User: One tryptophan stands out at this site on the target, a MarR family winged helix-turn-helix transcriptional regulator from Reinekea sp. Here are the two chains, the second being a 72-residue minibinder.
Target sequence: MSNAVQFPGLLNECLVTQSRNAARRLTRLYNRQLISVDLKSQQVSLLSFLYQRPLSAASELSTCLAIERSAISRNLAVLETREFIISDQKGRGLQRRYRLTPRGEVLLTSLSGAWHDAQQDVRDQVGEEGWATIHQAFKLLSTLTI
Starting binder sequence: SEDEDLSPAERRRRRLVDELLDAVSKLARIFKKAAEAASASSSSEDAEEDEEALGMLNFMLIMFFMYEVNNQ

A model of the two together, with the target as the first chain:
């Protein structure tokens, strides 16, 4: 146990590494609840973003979600082909801007139940105090000056 | 601009959504940085899992903040 202080302690204190590991673990847990959806997680994230911010351009999606522009373009093309989104091509010379179709909104709504169940599973495992602690930690991270 | 024509309720919702998406963006950049650091010495399987995790994180955070704000 004492040999953990110098090196494992530093690794345990690495917020960037711990954040990545937490995200991977949550993803495995959530995938168990969301397995029936035939969409990649980046495609589902684009739907949820466009639900909150309709008429977003690919550049805005790439910046806000930290996803490379080429991946954004490919995922938008898949969603458009499957008729979950449409492009709004108003304004000559302006970037394409996307919004959900009614079909895309229905899909996102149907995912909310599975999302809620996955959230509840986490909440049950960590308890109400643990849940509040996790929520507070994300709030603090969002306030960092970059 | 659109902001000048919005009702008070629409402006409040827009501010809440903007705050939500800003928080999501900051957390996404933290995780992207961690994935980039790991990819310097990681396998292609780890890189694929990191991409899936980033997409899932973005989705879950957007839904989480929206659920807590709209249903509280």
């Amino acid at each position: 146990m004492s040999n953990a202080v110098q090196f494992p302690g530093l690794l345990n204190e690495c917020l960037v590494t711990q954040s990545r590991n937490a995200a991977r673990r949550l993803t495995r847990l959530y995938n168990r609840q969301l397995i029936s959806v035939d969409l990649k997680s980046q495609q589902v994230s684009l739907l949820s973003f466009l639900y909150q911010r309709p008429l977003s351009a690919a550049s805005e999606l790439s910046t806000c979600l930290a996803i490379e522009r080429s991946a954004i373009s490919r995922n938008l093309a898949v969603l458009e082909t499957r008729e979950f989104i449409i492009s709004d091509q108003k304004g000559r010379g302006l970037q394409r801007r996307y919004r959900l179709t009614p079909r895309g909104e229905v899909l996102l709504t149907s995912l909310s139940g599975a999302w809620h169940d996955a959230q509840q599973d986490v909440r049950d495992q960590v308890g109400e105090e643990g849940w509040a602690t996790i929520h507070q930690a994300f709030k603090l991270l969002s306030t960092l000056t970059i | 601009s659109e902001d000048e024509d919005l009702s008070p309720a629409e402006r409040r919702r827009r501010r809440l959504v903007d705050e939500l998406l800003d928080a999501v963006s900051k957390l996404a950049r933290i995780f992207k940085k961690a994935a980039e650091a790991a990819s310097a010495s990681s396998s292609s399987e780890d890189a694929e899992e990191d991409e899936e995790a980033l997409g899932m994180l973005n989705f879950m955070l957007i839904m989480f903040f929206m659920y807590e704000v709209n249903n509280q």
What does that tryptophan meet in the starting design, and what lies around it?

Model: It is the target's W115, and four residues on the binder's helix 2 rest against it: F59, M63, F64 and Y67. Further along, the target's R20, R24 and R28 face the binder's acids D46, E49 and D50. Helix 1 of the binder sets L27 against the target's F138 and L141. Two binder side chains, S25 and N58, hydrogen-bond to the target's backbone at C64 and L65. All structures and binding verdicts here come from computation, not from experiments. Each step is compared with the reference, the best design so far, which changes only when a step is predicted to improve on it.

User: Step 1 combines L27I and A28S in helix 1 with N70D near the end of helix 2. How does it compare?

Model: Together, L27I, A28S and N70D are predicted to be harmless, and the reference stays as it is. I27 keeps the contacts of L27 with the target's F138 and L141 and adds S142. Residue 28 sits only loosely near the target's L65 and A66 in either form, and residue 70 has no steady contact before or after. Leucine and isoleucine are similar in size and equally greasy, which probably explains why the swap costs little.

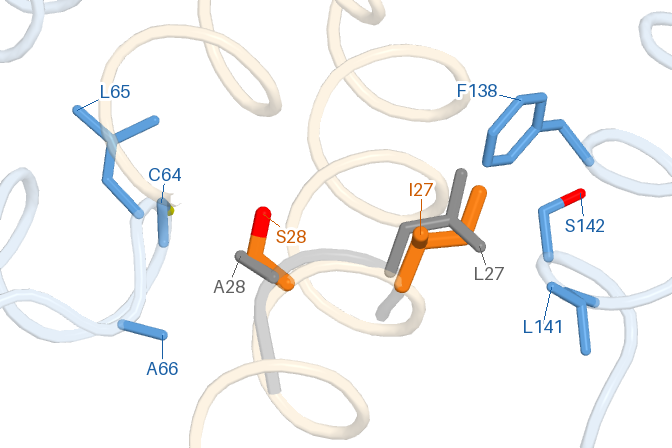
L27I and A28S near the target's C64, L65, A66, F138, L141 and S142, with old side chains gray, new ones orange and target residues blue. Throughout, dashed lines are the polar contacts of just the one model drawn; the description keeps to bonds found in a majority of the models.

User: Step 2 makes K26M, R29K and A35P in helix 1, plus L54M in helix 2. What is the result?

Model: The set K26M, R29K, A35P and L54M is predicted to be strongly harmful, so the reference is unchanged. In the reference, K26 hydrogen-bonds through its side chain to the backbone of the target's S142 and also touches I146. The other three make only loose contacts. The new model has no trustworthy placement, so its contacts can't be read. Proline tends to break helices, so A35P is a plausible culprit, though nothing isolates it.

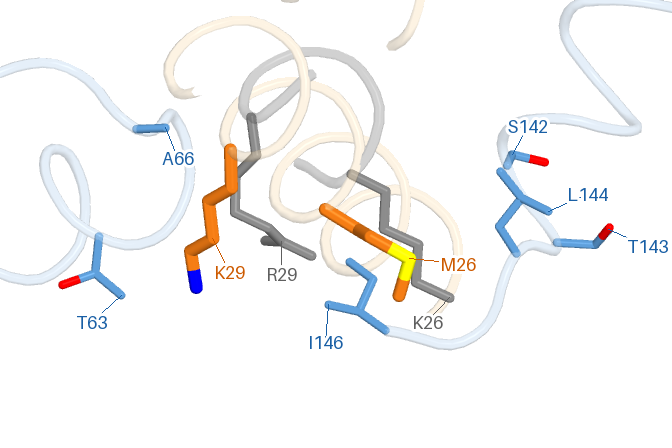
K26M and R29K near the target's T63, A66, S142, T143, L144 and I146.

User: Step 3 tries R29K again, now with D46E and Y67E in helix 2. Does the company matter?

Model: R29K, D46E and Y67E are predicted to be helpful as a set, and the result becomes the new reference. K29 lies loosely near the target's T63 and A66, where R29 was near A66 and I146. D46 has a salt bridge with the target's R24, while E46 is merely close to it. E67 still rests on the target's W115, as Y67 did. These contacts don't account for the gain, and no single substitution can claim it.

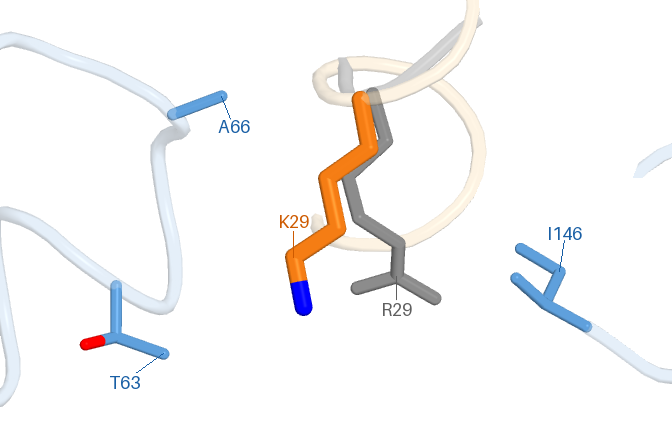
R29K near the target's T63, A66 and I146.

User: Step 4 changes helix 2 of the new reference in four places: D50W, E51T, L54V and M66T. What happens?

Model: D50W, E51T, L54V and M66T are together predicted to be strongly harmful, and the reference holds. Before the change, D50 forms salt bridges with the target's R20 and R24. E51 hydrogen-bonds through its backbone to the target's Q42, although its charge lies near the like charge of the target's E68. L54 touches I67 and M66 touches Q52, both on the target. No reliable pose remains afterward. A likely factor is the large, uncharged ring of W50 replacing a small acid beside two arginines.

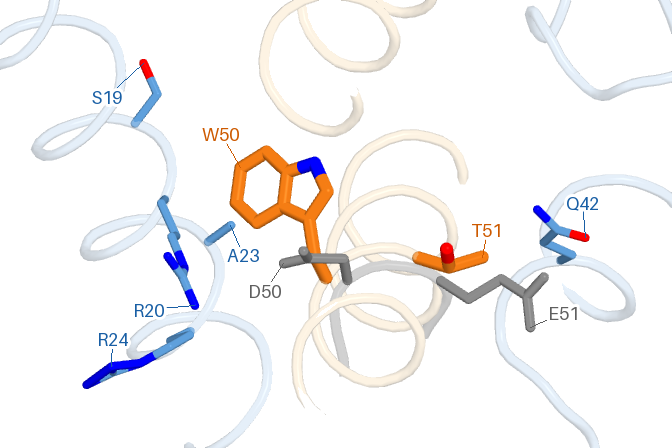
D50W and E51T near the target's S19, R20, A23, R24 and Q42.

User: Step 5 makes two substitutions in helix 2, E49D and N58L. How do they fare?

Model: The pair E49D and N58L is predicted to be harmful, so the reference stays. E49 has a salt bridge with the target's R24, but the shorter D49 only comes near it. N58 hydrogen-bonds through its side chain to the backbone of the target's L65. L58 still touches L65 and gains I67, but the binder's L54 loses its own contact with I67. Leucine can't replace a side-chain hydrogen bond, which may be part of the cost, though the two changes aren't separated.

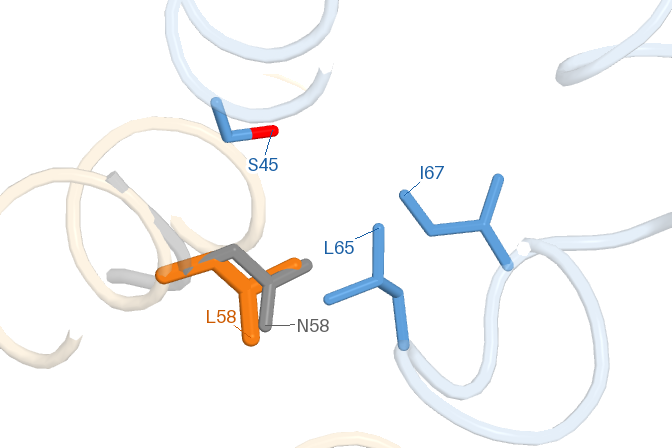
N58L near the target's S45, L65 and I67.

User: Step 6 puts L21E in helix 1 and D50Y, G55S and M66Y in helix 2. What is predicted?

Model: L21E, D50Y, G55S and M66Y are predicted to be strongly harmful in combination, leaving the reference in place. L21 normally lies against the target's F49 and R53, D50 pairs with R20 and R24, and M66 touches Q52. G55 is only loosely near the target's S41, Q42 and S45. The new interface isn't modelled with confidence, so the blame can't be divided. As with W50, a bulky ring at position 50 removes the acid facing the arginines, and that may contribute.

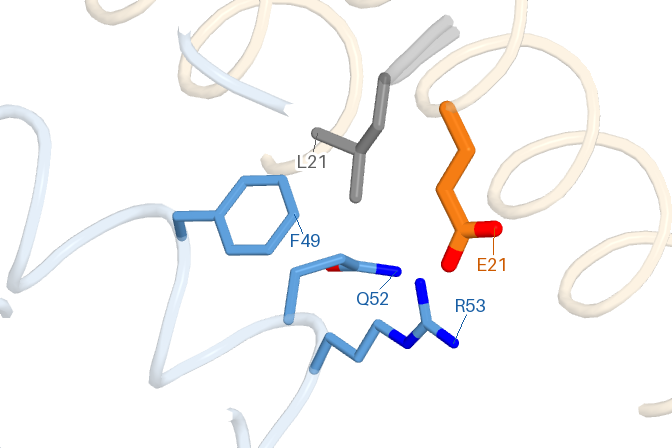
L21E near the target's F49, Q52 and R53.

User: Step 7 brings back L27I and A28S and adds A23K in helix 1 and A47I in helix 2. What changes?

Model: A23K, L27I, A28S and A47I are predicted to be helpful together, and they are carried into a new reference. The binder's K23 now rests on the target's S142, which A23 only approached. I27 holds L141 and adds F138 and S142, while S28 sits more loosely by L65 than A28 did. Residue 47 has no steady target contact either way. Elsewhere, the binder's K32 gains A66, but M63 loses S112 and E67 loses W115. The longer reach of K23 may help, but this step can't prove it.

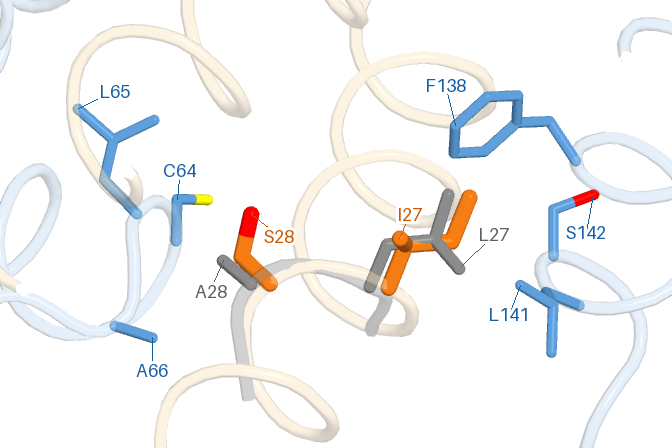
L27I and A28S near the target's C64, L65, A66, F138, L141 and S142.

User: Step 8 makes L20A in helix 1 and S44E in helix 2. Do they do anything at the interface?

Model: L20A and S44E are predicted to be helpful as a pair, and the reference is updated with both. Yet neither position has a steady contact with the target, before or after. The contacts therefore don't explain the improvement, and the two substitutions aren't tested apart.

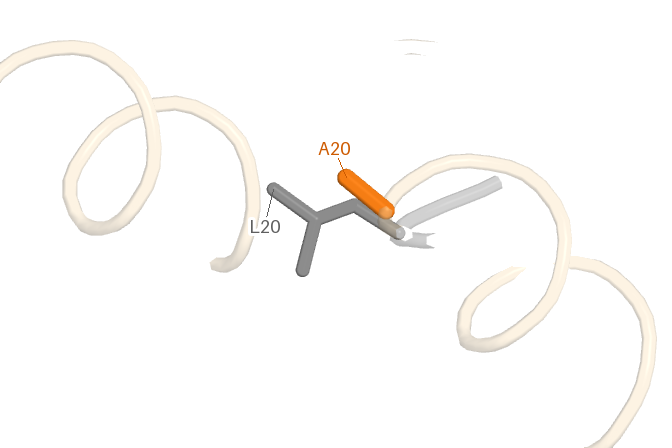
L20A, with no target residue close enough to be drawn.

User: Step 9 makes D5N in the leading loop, with R12K and S39A in helix 1. And here?

Model: D5N, R12K and S39A are predicted to be harmless, so the reference is kept. None of the three positions steadily touches the target in either form. R12K also preserves the positive charge. With no contact made or lost, a neutral result is unsurprising, though step 8 shows that distance from the target doesn't guarantee one.

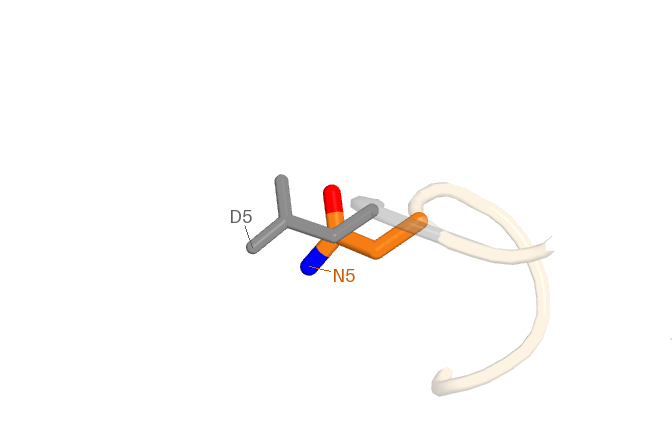
D5N, with no target residue close enough to be drawn.

User: Step 10 combines K23R and A38L in helix 1 with F64Y in helix 2. What is the verdict?

Model: K23R, A38L and F64Y are predicted to be harmful together, and the reference doesn't move. R23 still touches the target's S142, and L38 still touches R20. The visible loss is at position 64: F64 rests on the target's H135 and K139, whereas Y64 keeps only H135. The binder's E52 gains a side-chain hydrogen bond to the backbone of S41, but this doesn't rescue the set. The lost K139 contact may matter, though the three changes remain tangled.

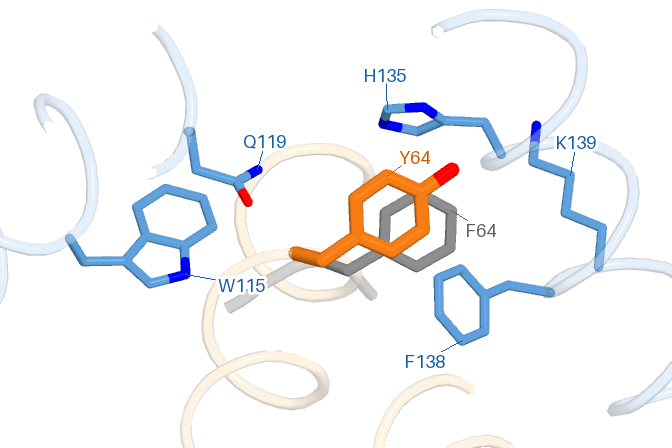
F64Y near the target's W115, Q119, H135, F138 and K139.

User: Step 11 tries a different residue there, F64L, together with A34K in helix 1. How does that compare?

Model: A34K and F64L are predicted to be harmful as a pair, so the reference remains. K34 touches the target's V16, just as A34 does. L64 keeps H135 but loses K139, the same loss seen with Y64. The binder's E46 also gives up its backbone hydrogen bond to the target's R24, while E52 again gains one to the backbone of S41. Leucine lacks the flat ring of phenylalanine, which may explain the poorer fit.

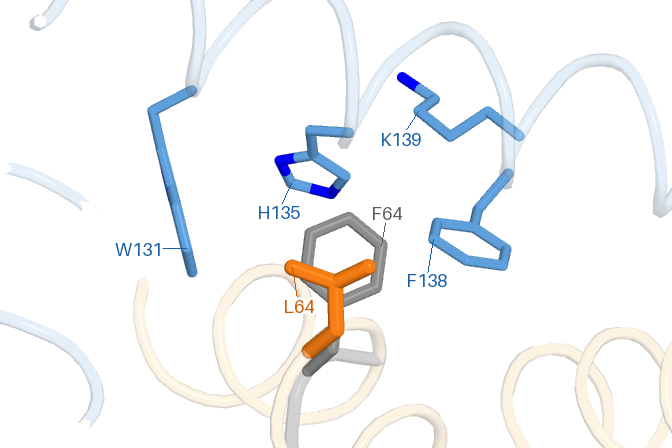
F64L near the target's W131, H135, F138 and K139.

User: Step 12 makes L21Y in helix 1 and I62V in helix 2. What follows?

Model: L21Y with I62V is predicted to be strongly harmful, and the reference stands. Y21 gains a side-chain hydrogen bond to the backbone of the target's F49 and touches Q52 and L65, but it loses R53. V62 is only loosely near S48, where I62 touches both S48 and F49. Nearby, the binder's S25 loses its hydrogen bond to the backbone of C64, and E51 loses its backbone bond to Q42. Tyrosine is larger than leucine, so crowding may shift the neighbors, but I62V could share the blame.

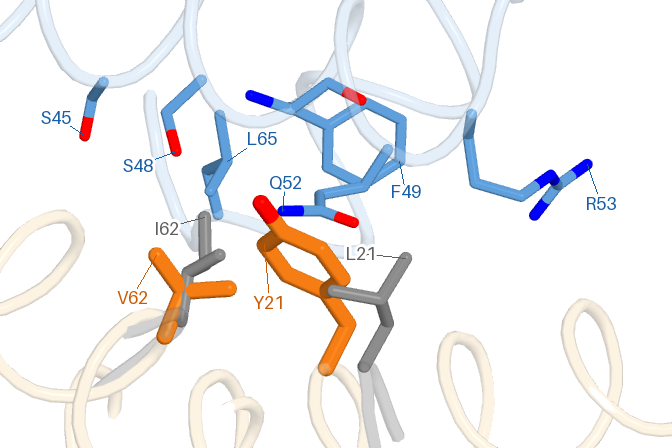
L21Y and I62V near the target's S45, S48, F49, Q52, R53 and L65.

User: Step 13 pairs A35V in helix 1 with E52Q in helix 2. What is the effect?

Model: A35V and E52Q are predicted to be harmless together, and the reference is retained. Residue 35 goes from a loose approach to the target's R20 to no steady contact. Q52 loses the hydrogen bond that E52 makes to the target's N31 but keeps the backbone bond to S41. The binder's M60 also loses Y30. Glutamine matches glutamate in size and stays polar, so the missing charge seems to matter little here.

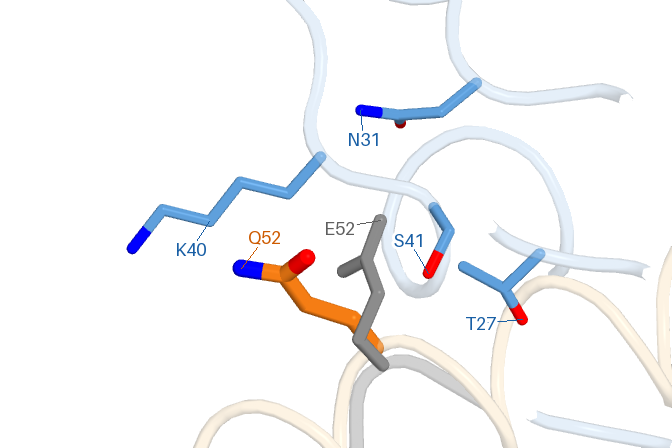
E52Q near the target's T27, N31, K40 and S41.

User: Step 14 makes I27E in helix 1, with A53F and F59L in helix 2. How does it turn out?

Model: I27E, A53F and F59L are predicted to be strongly harmful as a set, so the reference is untouched. I27 touches the target's L141 and S142, but E27 has no steady contact. F53 keeps the target's A23 and loses R24, while L59 keeps V44, S45 and W115 but loses S48. The binder's K23 and F31 lose their contacts too. Placing a charge where a greasy side chain met L141 is a likely problem, though not an isolated one.

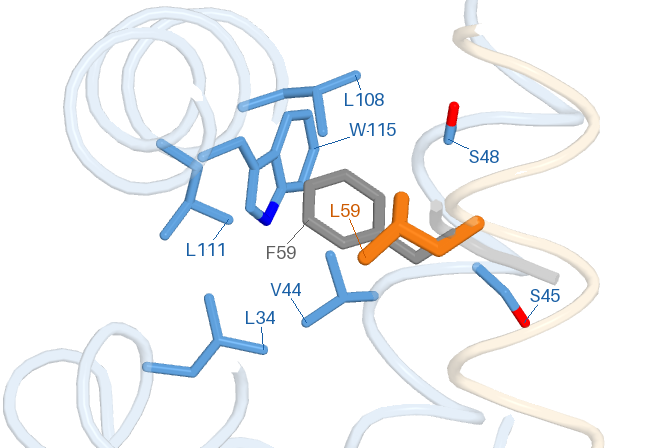
F59L near the target's L34, V44, S45, S48, L108, L111 and W115.

User: Step 15 makes K26D and K32I in helix 1, and E46D and F65Y in helix 2. What is predicted?

Model: K26D, K32I, E46D and F65Y are predicted to be strongly harmful together, and the reference stays put. K26 rests on the target's I146, but D26 only comes near it. I32 keeps the contact with A66 but can't keep K32's salt bridge with the target's E68. D46 actually gains a salt bridge with R24, and Y65 remains a loose neighbor of S142. Losing the positive charge opposite E68 probably hurts, but K26D may also contribute.

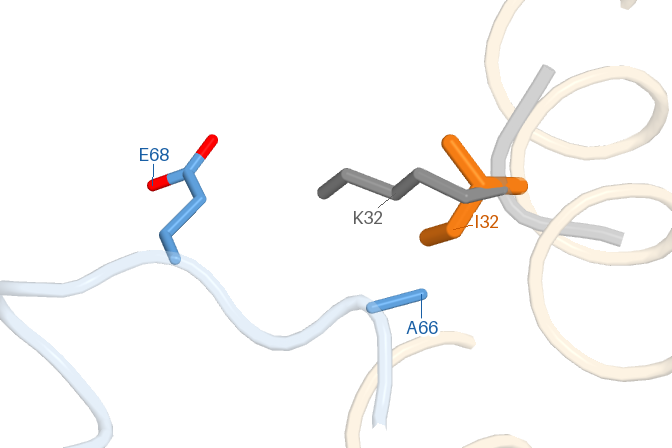
K32I near the target's A66 and E68.

User: Step 16 makes K33F in helix 1 and E46D, D50N and F59I in helix 2. Where does that land?

Model: K33F, E46D, D50N and F59I are predicted to be harmless in combination, so the reference is kept. N50 swaps D50's salt bridges with the target's R20 and R24 for a hydrogen bond to R24. I59 keeps V44, S45 and W115, trading S48 for S41. D46 and F33 have no steady contact. Asparagine is about as small as aspartate and still polar, which may be why it is tolerated where W50 and Y50 come with large losses.

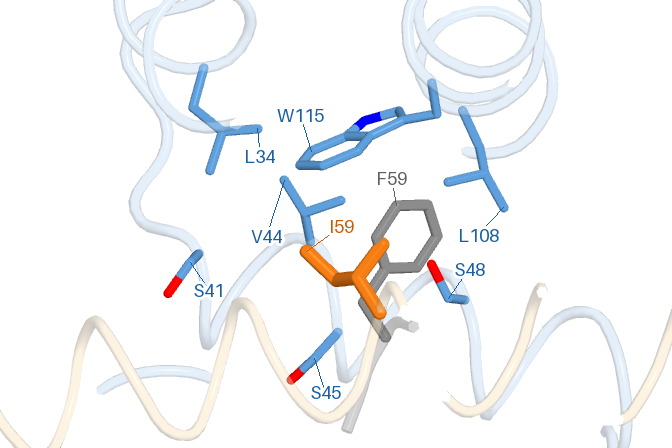
F59I near the target's L34, S41, V44, S45, S48, L108 and W115.

User: Step 17 stays in helix 2 with L54D, F59Y and F64Y. What does it do?

Model: L54D, F59Y and F64Y are predicted to be strongly harmful together, and the reference survives. L54 touches the target's I67, while D54 only approaches Q42. Y59 loses S48 but keeps V44, S45 and W115, and Y64 again loses K139. The binder's F31 also shifts, giving up R20 and A23 for S19 and L141. An acid can't replace leucine's greasy contact with I67, so L54D is one likely cause among three candidates.

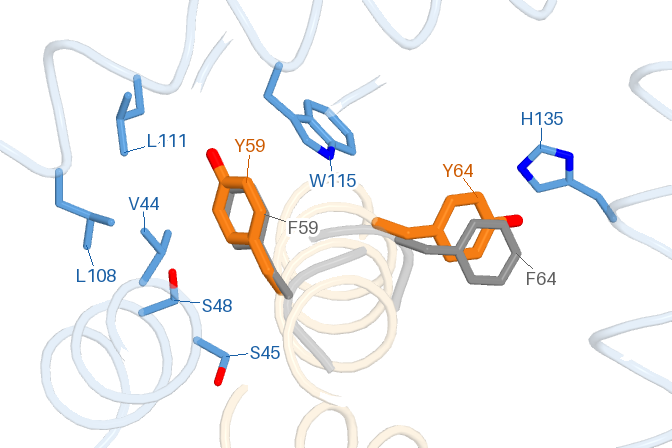
F59Y and F64Y near the target's V44, S45, S48, L108, L111, W115 and H135.

User: Step 18 returns to N58L, this time beside L57M. What is the outcome?

Model: L57M and N58L are predicted to be strongly harmful, and the reference is unchanged. Residue 57 is only loosely near the target's F138 to begin with, and M57 has no steady contact. L58 touches L65 and I67 but again lacks the side-chain hydrogen bond to the backbone of L65. The binder's E46 and E51 also lose their backbone bonds to R24 and Q42. The missing N58 bond is a common thread with step 5, though neither step tests N58L alone.

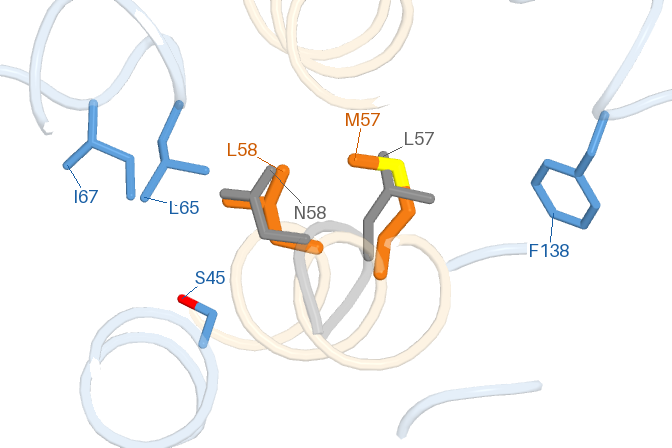
N58L and L57M near the target's S45, L65, I67 and F138.

User: Which design is the overall best, then?

Model: It is the reference set at step 8, which joins the substitutions of steps 3, 7 and 8. Compared with the starting design, it is predicted to be strongly helpful.
Final binder sequence: SEDEDLSPAERRRRRLVDEALDKVSKISKIFKKAAEAASASSSEEEIEEDEEALGMLNFMLIMFFMEEVNNQ

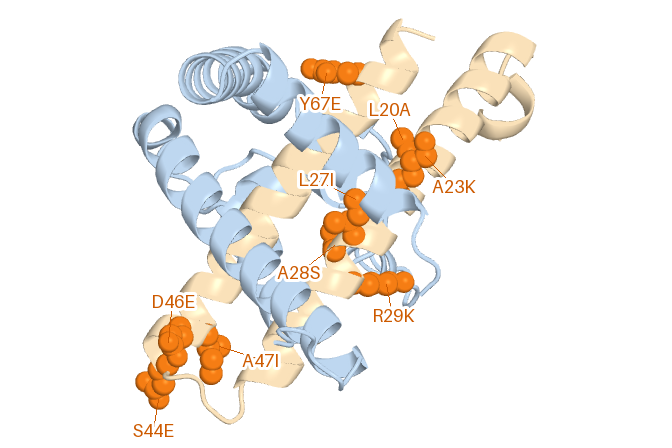
The whole final complex, with the target pale blue, the binder pale orange and the side chains that differ from the start shown as orange spheres.

User: What does this target want from a binder?

Model: The predictions favor a greasy face framed by well-placed charges. Around the target's W115, they favor keeping F64, since both replacements come in harmful sets and lose K139. Position 59 is less strict: isoleucine appears in a harmless set, but leucine and tyrosine appear only in strongly harmful ones.

Facing the target's R20, R24 and R28, they favor acids at 49 and 50. Asparagine at 50 is tolerated in one set, but large rings there are best avoided. At 46, either acid can serve.

On helix 1, they favor leucine at 21, leucine or isoleucine at 27, and lysine at 32 opposite the target's E68. Lysine at 23 belongs to a helpful set, and K26 is best left alone. On helix 2, they favor leucine at 54 near I67, and asparagine at 58 for its side-chain hydrogen bond to the backbone of L65.

The things to avoid are a charge in the greasy spots at 21, 27 and 54, and probably a proline within helix 1. Most of these lessons come from substitutions made together, so they are leads to test one at a time. Step 8 adds a caution: positions that never touch the target can still change the prediction.